# Substitutions in a minibinder against an ImmA/IrrE family metallo-endopeptidase

The starting design was an 86-residue minibinder that laid its first helix across the strands of its target, an ImmA/IrrE family metallo-endopeptidase from Microbacteriaceae.

Target sequence: MDVRMHAKFNAEGVLEAHWDGTLPVDPAVIASRVGVEVFNAQLGNDVYGILQRKLGGRPQIFLDHDQPVNRWRFSCAHELGHYIDRSARLDEEIEYIERRSDANRFSNDEVFANEFAGNLLMPEADIRARAAAGMSAYELAQTFGVSLDAVLYRKKILGLD

Starting binder: MPRESRTFVVDPGELQVEIDYEQLAPGEDPNFPEAAWRVTGVGRPLSNLDGDDRTIVLAPAYRETLPETIELALDAVATLLDIQRR

Predicted complex (target, then binder):
Amino acid sequence: MDVRMHAKFNAEGVLEAHWDGTLPVDPAVIASRVGVEVFNAQLGNDVYGILQRKLGGRPQIFLDHDQPVNRWRFSCAHELGHYIDRSARLDEEIEYIERRSDANRFSNDEVFANEFAGNLLMPEADIRARAAAGMSAYELAQTFGVSLDAVLYRKKILGLD
Amino acid sequence: MPRESRTFVVDPGELQVEIDYEQLAPGEDPNFPEAAWRVTGVGRPLSNLDGDDRTIVLAPAYRETLPETIELALDAVATLLDIQRR
């Protein structure tokens, strides 16, 4: 199973277990129901997100307060993706520090987290139904609480363009 | 309900932080109907003159009683300070 299908499968499982079916999907509520604490903090100009779990500790997500709201929501889902990917390794600590200056965005870890976030925030059945009902990309972006670019990418990978 | 504040000391350097919190009415947050307390902010007290006014705003889902709510906020502050010192 490739990394993108693995991310999709995990996002769908998390939604099945923890999502109440309302749109837009609230990634902070989902994270809390998974057992992850989410904090909004001033992280400075370079860091936009942090995921940490110390041995025996509670998993924690910190998100930069000074992001636009749709970016904040995607960052939240992205960090939750890292947690879902790594959480079964209870003998390991987890730490991701997401820097705007970091050029290493194509690692399997980052691909997983990005694909997880897209699948979590834009559930396939819901976006397909609304696209079939004639909603524009702009209307979809508002409905799912994501950027227009995120909708356009999602439609491309689902063959809805 | 009016906001309340309380000051705590966080190691190292005995740094003071001020935690703002409030009591919630039953069911006030429909996503977390069992929640009774919310941390609304964490920052340095105004008496600190270094100019580093950091704010942590907790999602309501992390509180059931006031002591547990405060503990979550302090743990988050300690974690963030440890990462930022690196």

Along that helix, Leu72 touched target Arg58, Ala76 sat against target Phe39 and Phe62, Leu80 met target Leu43 and Phe62, and Ile83 reached target Ile50 and Gln52. Binder Asp75 and Thr79 hydrogen-bonded to target Gln60, while binder Asp75 and Arg86 formed salt bridges with target Arg58 and Glu95, respectively. Leu58, on the binder's fourth strand, leaned on target Phe39, and binder loop residues Asn31 and Phe32 touched target Val29 and Ser32.

All structures were modeled, so every binding effect is a prediction and not a measurement.

## Phe32Leu/Leu72Val

The model rated Phe32Leu/Leu72Val less likely to bind than the starting design, which remained the parent, the design on which variants were built. In the binder's loop, Leu32 lost the ring's contact with target Ser32, and Asn31 left target Val29. On the helix, Val72 exchanged target Arg58 for Glu37 and Phe39.

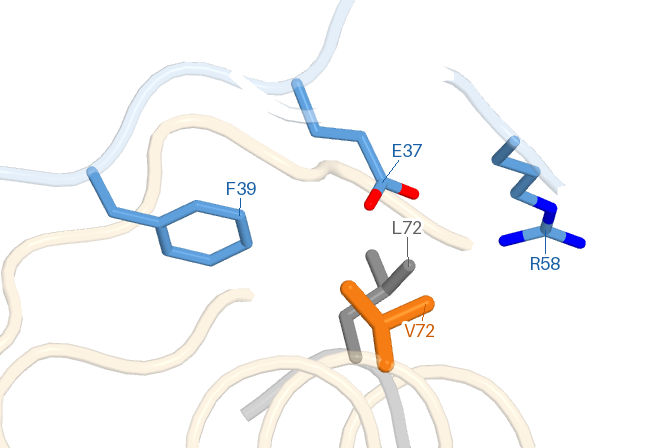
Leu72Val, with the old side chain gray, the new one orange, and target Glu37, Phe39 and Arg58 blue. Only one of the repeated predictions is pictured each time, with dashes for its possible hydrogen bonds; a bond that most other predictions lack is treated as absent in the text.

## Phe32Trp/Arg54Thr

Phe32Trp/Arg54Thr lowered the predicted likelihood of binding and was dropped. Neither new loop residue held a lasting contact, whereas Phe32 had rested on target Ser32 and Arg54 had grazed target Gln42. Aromatic character alone may not be enough at binder position 32.

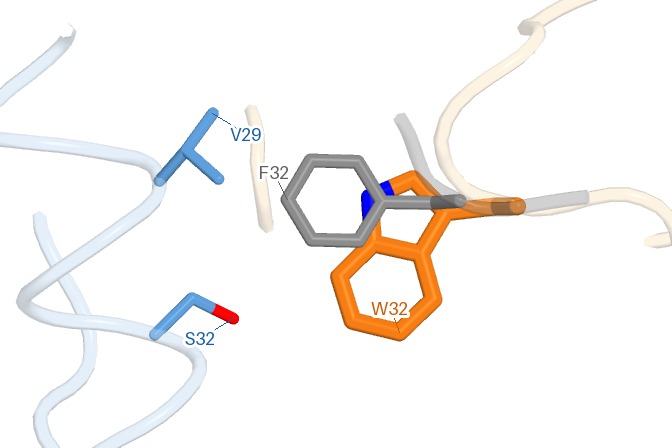
Phe32Trp beside target Val29 and Ser32.

## Leu72Val/Ala76Gly

With Leu72Val/Ala76Gly, the design was more likely to bind, by the model, and became the parent. Val72 lay against target Glu37 instead of Arg58. Gly76 only skimmed target Phe39, Gln60 and Phe62, and binder Asp75 gained a backbone hydrogen bond to target Gln60. Removing alanine's methyl group may have let the helix settle against the aromatic rings, although neither substitution was tested alone.

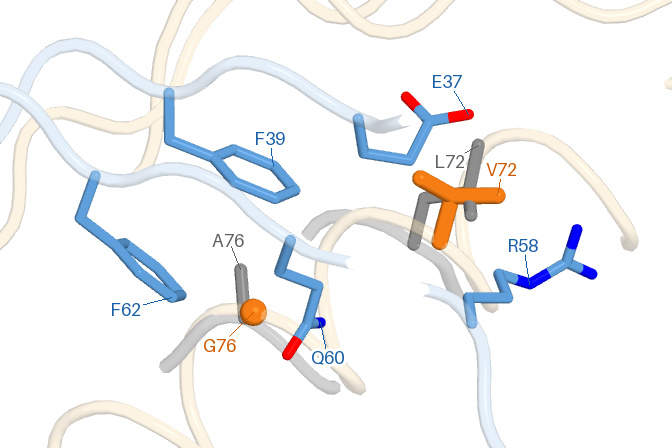
Leu72Val/Ala76Gly with target Glu37, Phe39, Arg58, Gln60 and Phe62.

## Leu58Glu/Ala59Trp

Leu58Glu/Ala59Trp was predicted to be far less likely to bind and was discarded. Both strand positions had only brushed the target around Phe39 and Asn40. Glu58 now paired its backbone with target Asn40 and hydrogen-bonded to target His65, while Trp59 lay against target Asn40 and Trp72. Binder Asp75 lost its salt bridge to target Arg58, but the contacts do not readily explain so large a decline.

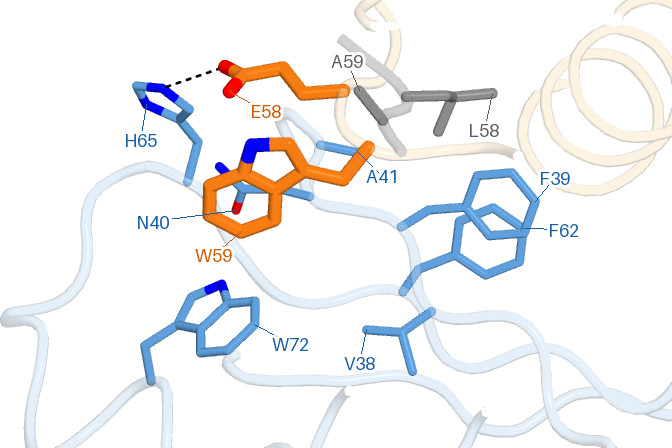
Leu58Glu/Ala59Trp near target Phe39, Asn40, His65 and Trp72.

## Gly76Glu/Gln84Tyr

Binding became much less likely in the model with Gly76Glu/Gln84Tyr, so the parent stayed. The variant had no reliable placement on the target. Glutamate probably crowded target Phe39 and Phe62 with a charged group, and tyrosine may have forfeited the hydrogen bond from helix residue Gln84 to the backbone of target Gln42.

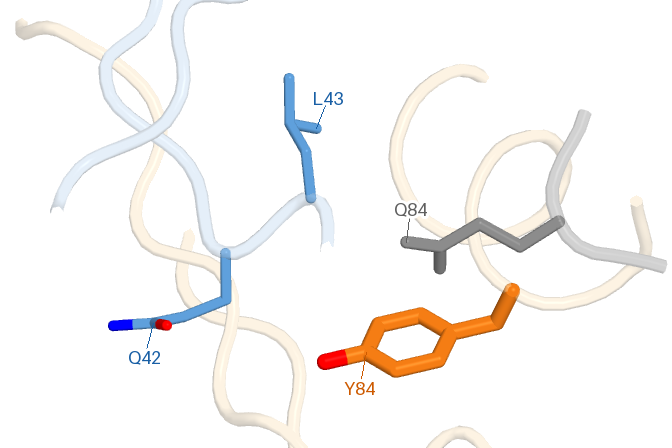
Gln84Tyr overlaid on the parent's pose, beside target Gln42 and Leu43.

## Ala59Asp/Arg86Tyr

Ala59Asp/Arg86Tyr was set aside as far less likely to bind, by the model. No dependable complex emerged. Tyrosine could not reproduce the salt bridge from binder Arg86 to target Glu95, and aspartate put a charge where Ala59 had lightly touched target Val38, Phe39 and Asn40. Either could have been responsible.

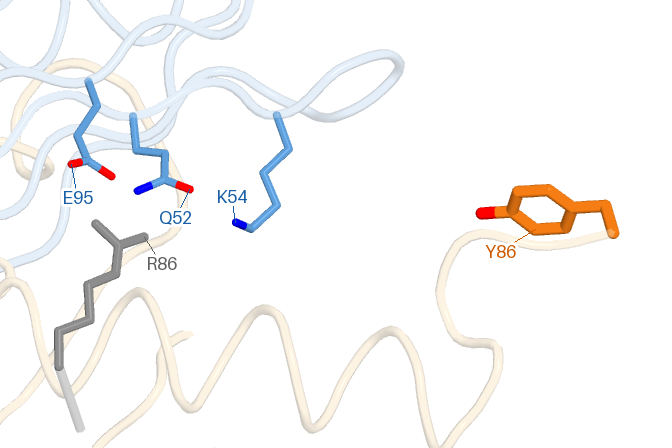
Arg86Tyr on the parent's pose, with target Gln52, Lys54 and Glu95.

## Val72Leu/Arg86Leu

The computed chance of binding fell sharply with Val72Leu/Arg86Leu, which was not kept. Its position on the target was uncertain. Leucine replaced the valine lying on target Glu37, but the starting design had accommodated Leu72. That makes the lost charge pairing between binder Arg86 and target Glu95 the likelier cause.

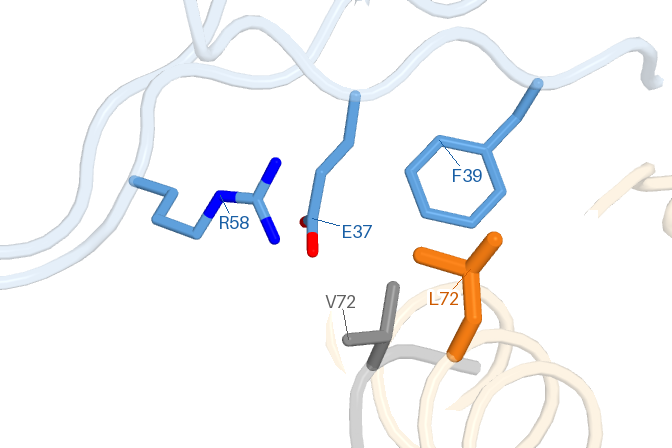
Val72Leu among target Glu37, Phe39 and Arg58.

## Pro12Ala/Val72Gln

Pro12Ala/Val72Gln left the design much less likely to bind in the model, and the parent stood. No clear binding mode was found. Binder Pro12 had no persistent target contact, though it may have stiffened its loop. Glutamine, longer and more polar than valine, may have fitted poorly beside target Glu37.

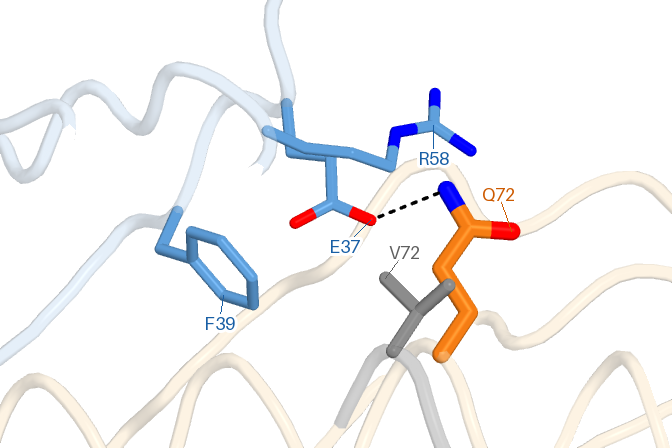
Val72Gln with target Glu37, Phe39 and Arg58.

## Leu58Glu/Arg85Gln

By the model, Leu58Glu/Arg85Gln was far less likely to bind, and it was dropped. It could not be placed with confidence. Helix residue Arg85 had not steadily engaged the target, whereas Leu58 had grazed target Phe39, Asn40 and Ala41. This second setback involving Glu58 suggested that the strand tolerated a charge poorly there.

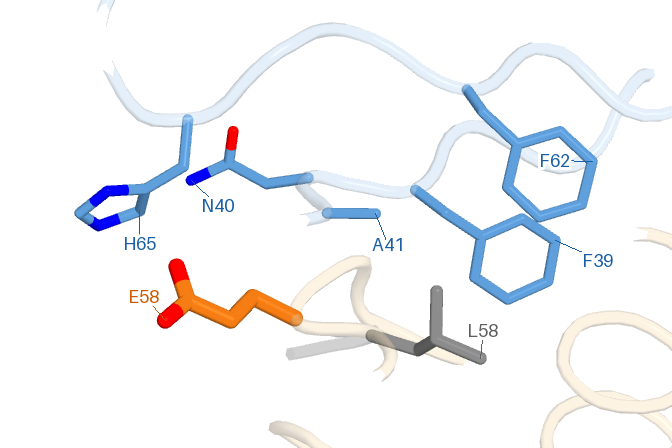
Leu58Glu on the parent's pose, near target Phe39, Asn40, Ala41 and His65.

## Glu68Asp/Gln84His

Glu68Asp/Gln84His made predicted binding much less likely and went no further. The complex was poorly defined. On the binder's helix, Glu68 had lacked a stable contact, while Gln84 had hydrogen-bonded to the backbone of target Gln42. Histidine's stiffer ring may have been unable to match the reach of glutamine's amide.

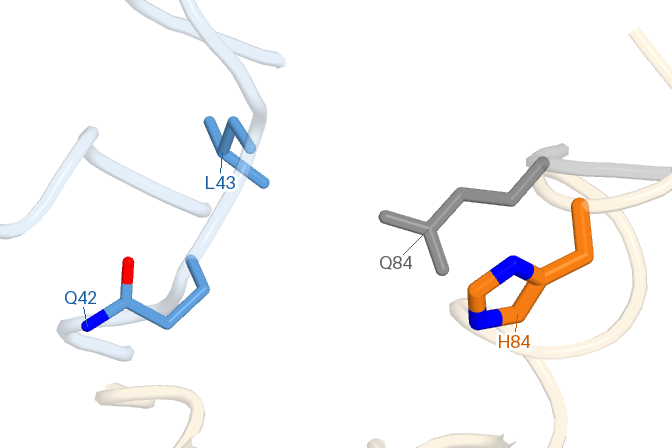
Gln84His on the parent's pose, beside target Gln42 and Leu43.

## Asp75Pro/Gly76Glu

The model judged Asp75Pro/Gly76Glu far less likely to bind, leaving the parent in place. It offered no trustworthy arrangement. Asp75 had paired with target Arg58 and made a backbone hydrogen bond to target Gln60; proline lacks its charge and tends to break helices. Glutamate again probably needed more room than target Phe39 and Phe62 allowed.

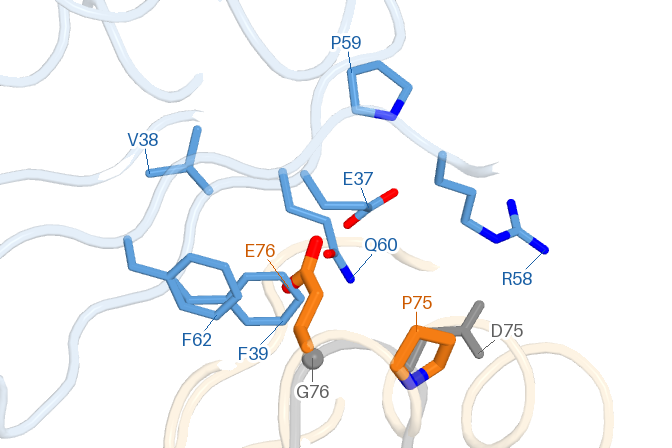
Asp75Pro/Gly76Glu on the parent's pose, with target Phe39, Arg58, Gln60 and Phe62.

## Glu34Phe/Pro60Glu

Glu34Phe/Pro60Glu came out more likely to bind in the model and was carried forward. Loop residue Glu34 had made no lasting contact, but Phe34 rested on Val29 and Ser32 of a target helix. Pro60 had only grazed target Val38, whereas Glu60 lay against target Asn40 and hydrogen-bonded to it, backbone to backbone. Proline has no backbone NH, so removing it may have helped the strands pair, though the two substitutions were not separated.

The binder also shifted. Its Asn31 moved from target Val29 to Trp72, its Phe32 moved from target Ser32 to Ala28 and Val38, and its Asp75 gave up the salt bridge to target Arg58.

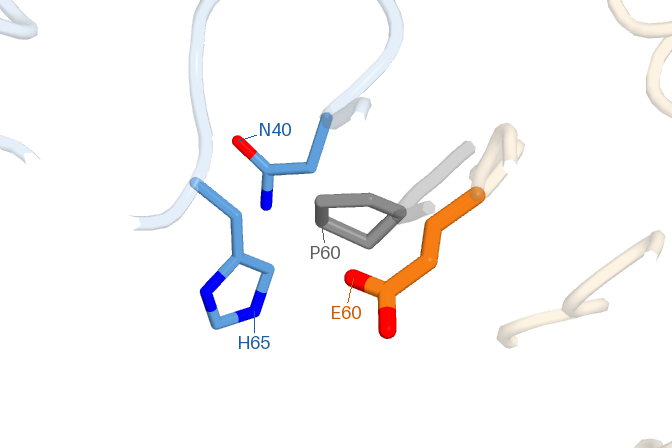
Pro60Glu with the two binders superimposed, beside target Asn40 and His65.

## Glu60Pro/Val72Arg

Predicted binding was far less likely with Glu60Pro/Val72Arg, which was discarded. Pro60 lost the backbone bond to target Asn40, binder Ile56 replaced Leu58 against target Gln42, and binder Pro33 left target Val29. Where Val72 had touched target Glu37 and Phe39, Arg72 formed a salt bridge with that glutamate but pressed against the positive target Arg58. Repulsion and altered strand pairing may both have contributed.

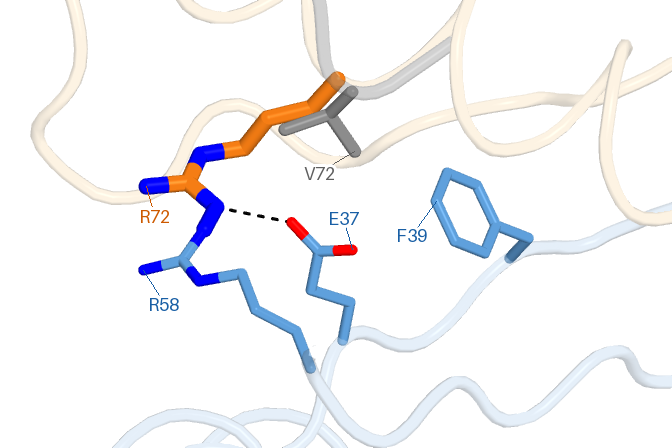
Val72Arg among target Glu37, Phe39 and Arg58.

## Gly76Trp/Asp82Trp

Gly76Trp/Asp82Trp greatly reduced the modeled likelihood of binding and was not adopted. No convincing placement resulted. Tryptophan probably could not fit where Gly76 had skimmed target Phe39, Gln60 and Phe62, and replacing helix residue Asp82 removed the charge that had paired with target Lys54.

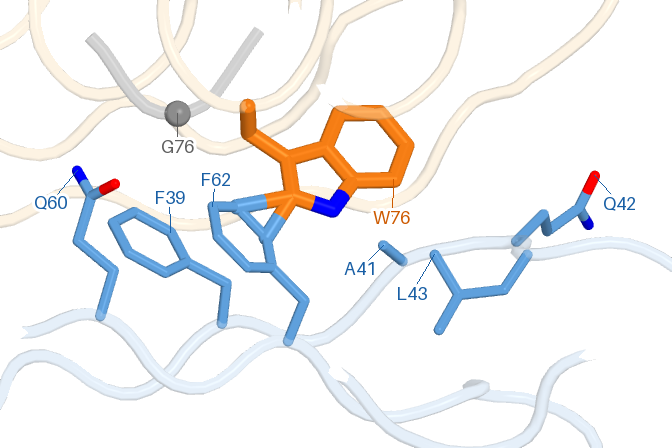
Gly76Trp with target Phe39, Leu43, Gln60 and Phe62.

## Glu60Pro/Val72Tyr

Glu60Pro/Val72Tyr was much less likely to bind, by the model, so the parent was retained. Its docking was unresolved. Proline presumably disrupted the backbone pairing with target Asn40 again, while tyrosine may have been too bulky for valine's place on target Glu37 and Phe39.

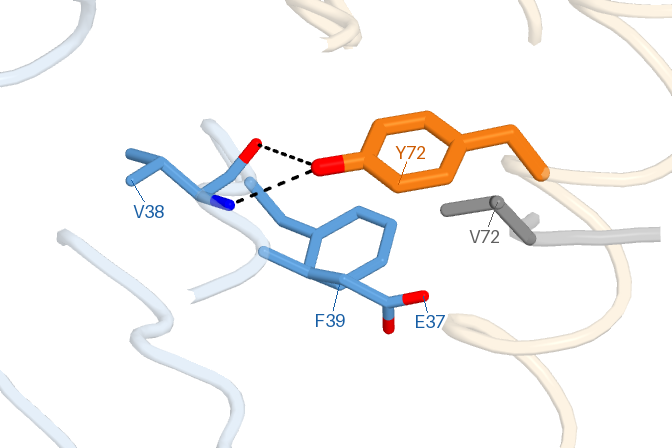
Val72Tyr beside target Glu37, Val38 and Phe39.

## Leu58Pro/Leu80His

For Leu58Pro/Leu80His, the model found binding far less likely, and the variant was dropped. It lacked a reliable orientation. Leu58 had paired its backbone with target Gln42, an arrangement proline would probably distort. Histidine brought a polar ring to the helix where Leu80 had made hydrophobic contact with target Phe62.

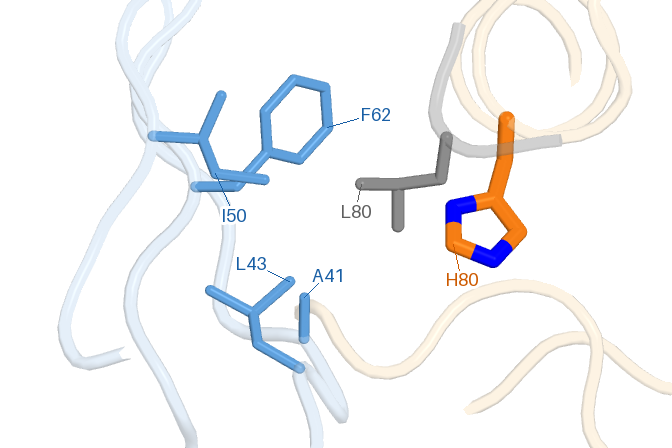
Leu80His on the parent's pose, near target Ala41, Leu43, Ile50 and Phe62.

## Phe34Asp/Leu58Met

Phe34Asp/Leu58Met was computed to be much less likely to bind and was left behind. The model could not settle on a complex. Aspartate removed the ring that had covered target Val29 and Ser32, a plausible cause. Methionine was a milder change beside target Gln42, but could not be ruled out.

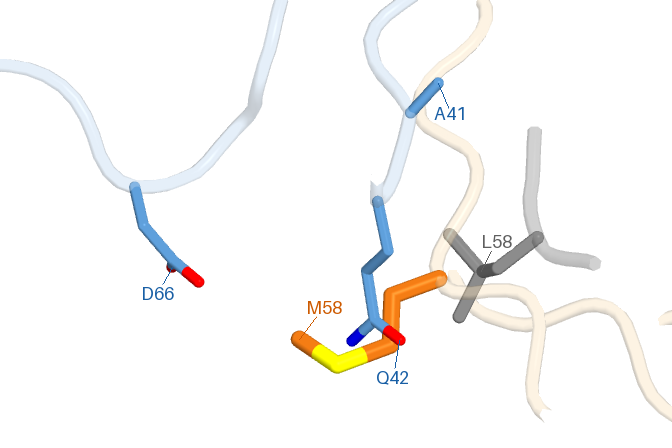
Leu58Met on the parent's pose, with target Ala41, Gln42 and Asp66.

## Val9Thr/Gln23Glu

The model rated Val9Thr/Gln23Glu more likely to bind, and both substitutions were kept. Neither position, on the binder's first and second strands, steadily touched the target before or after. Elsewhere, binder Val57 took over backbone pairing with target Gln42 from binder Leu58, binder Ile56 came against that same glutamine, and binder Leu80 left target Phe62. The effect was presumably indirect, and the contacts do not reveal its cause.

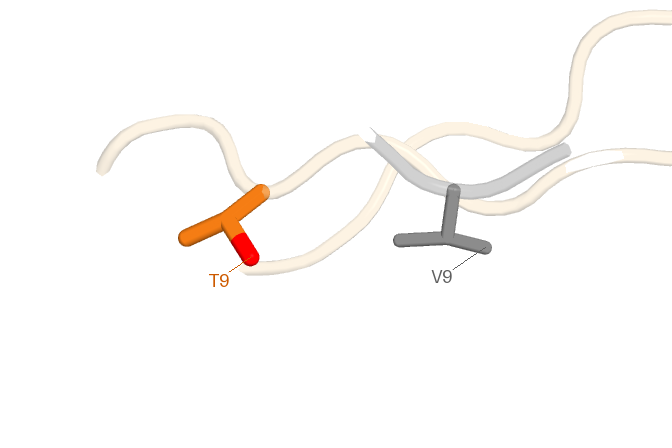
Val9Thr with the two binders superimposed and no target residue near enough to draw.

## The resulting design

The best design carried Val9Thr/Gln23Glu/Glu34Phe/Pro60Glu/Leu72Val/Ala76Gly. By the model, it was far more likely to bind than the starting design, and its interface was confidently predicted.

Final binder: MPRESRTFTVDPGELQVEIDYEELAPGEDPNFPFAAWRVTGVGRPLSNLDGDDRTIVLAEAYRETLPETIEVALDGVATLLDIQRR

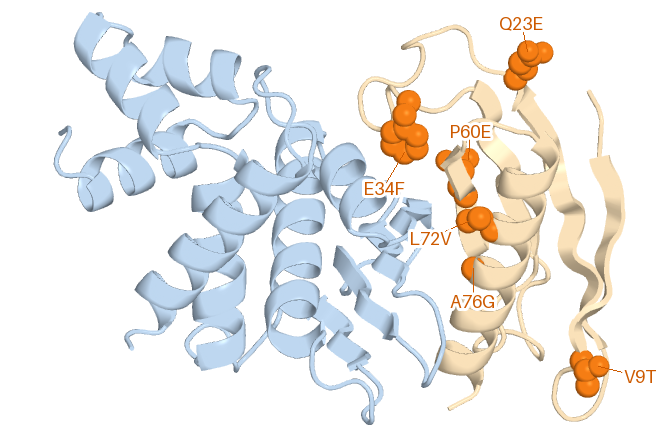
The whole final complex, with the target pale blue, the binder pale orange and side chains that differ from the start as orange spheres.

## What the predictions favor

The predictions favor a binder helix lying close over target Phe39 and Phe62, with glycine at 76 and a compact hydrophobic residue such as valine at 72. Further along, Thr79 supplies a hydrogen bond to target Gln60, aliphatic Leu80 and Ile83 meet target Leu43 and Gln52, and positive Arg86, just past the helix, pairs with target Glu95.

They also favor a binder strand whose backbone can pair with the target, through Val57 to target Gln42 and Glu60 to target Asn40. Small Ala59 and Ala61 sit on target Phe39, Tyr62 hydrogen-bonds to target Asn40, and Arg63 pairs with target Glu37, despite lying near target Arg58. In the binder's loop, phenylalanine is preferred at both 32, against target Ala28, Val38 and Trp72, and 34, against target Val29 and Ser32.

In the binder, the predictions argue against bulk or charge at 76, large polar side chains at 72, glutamate at 58, proline at 58, 60 or 75, and replacing Phe32, Phe34, Gln84 or Arg86. Because substitutions were always made in pairs, each single-position preference remains an inference.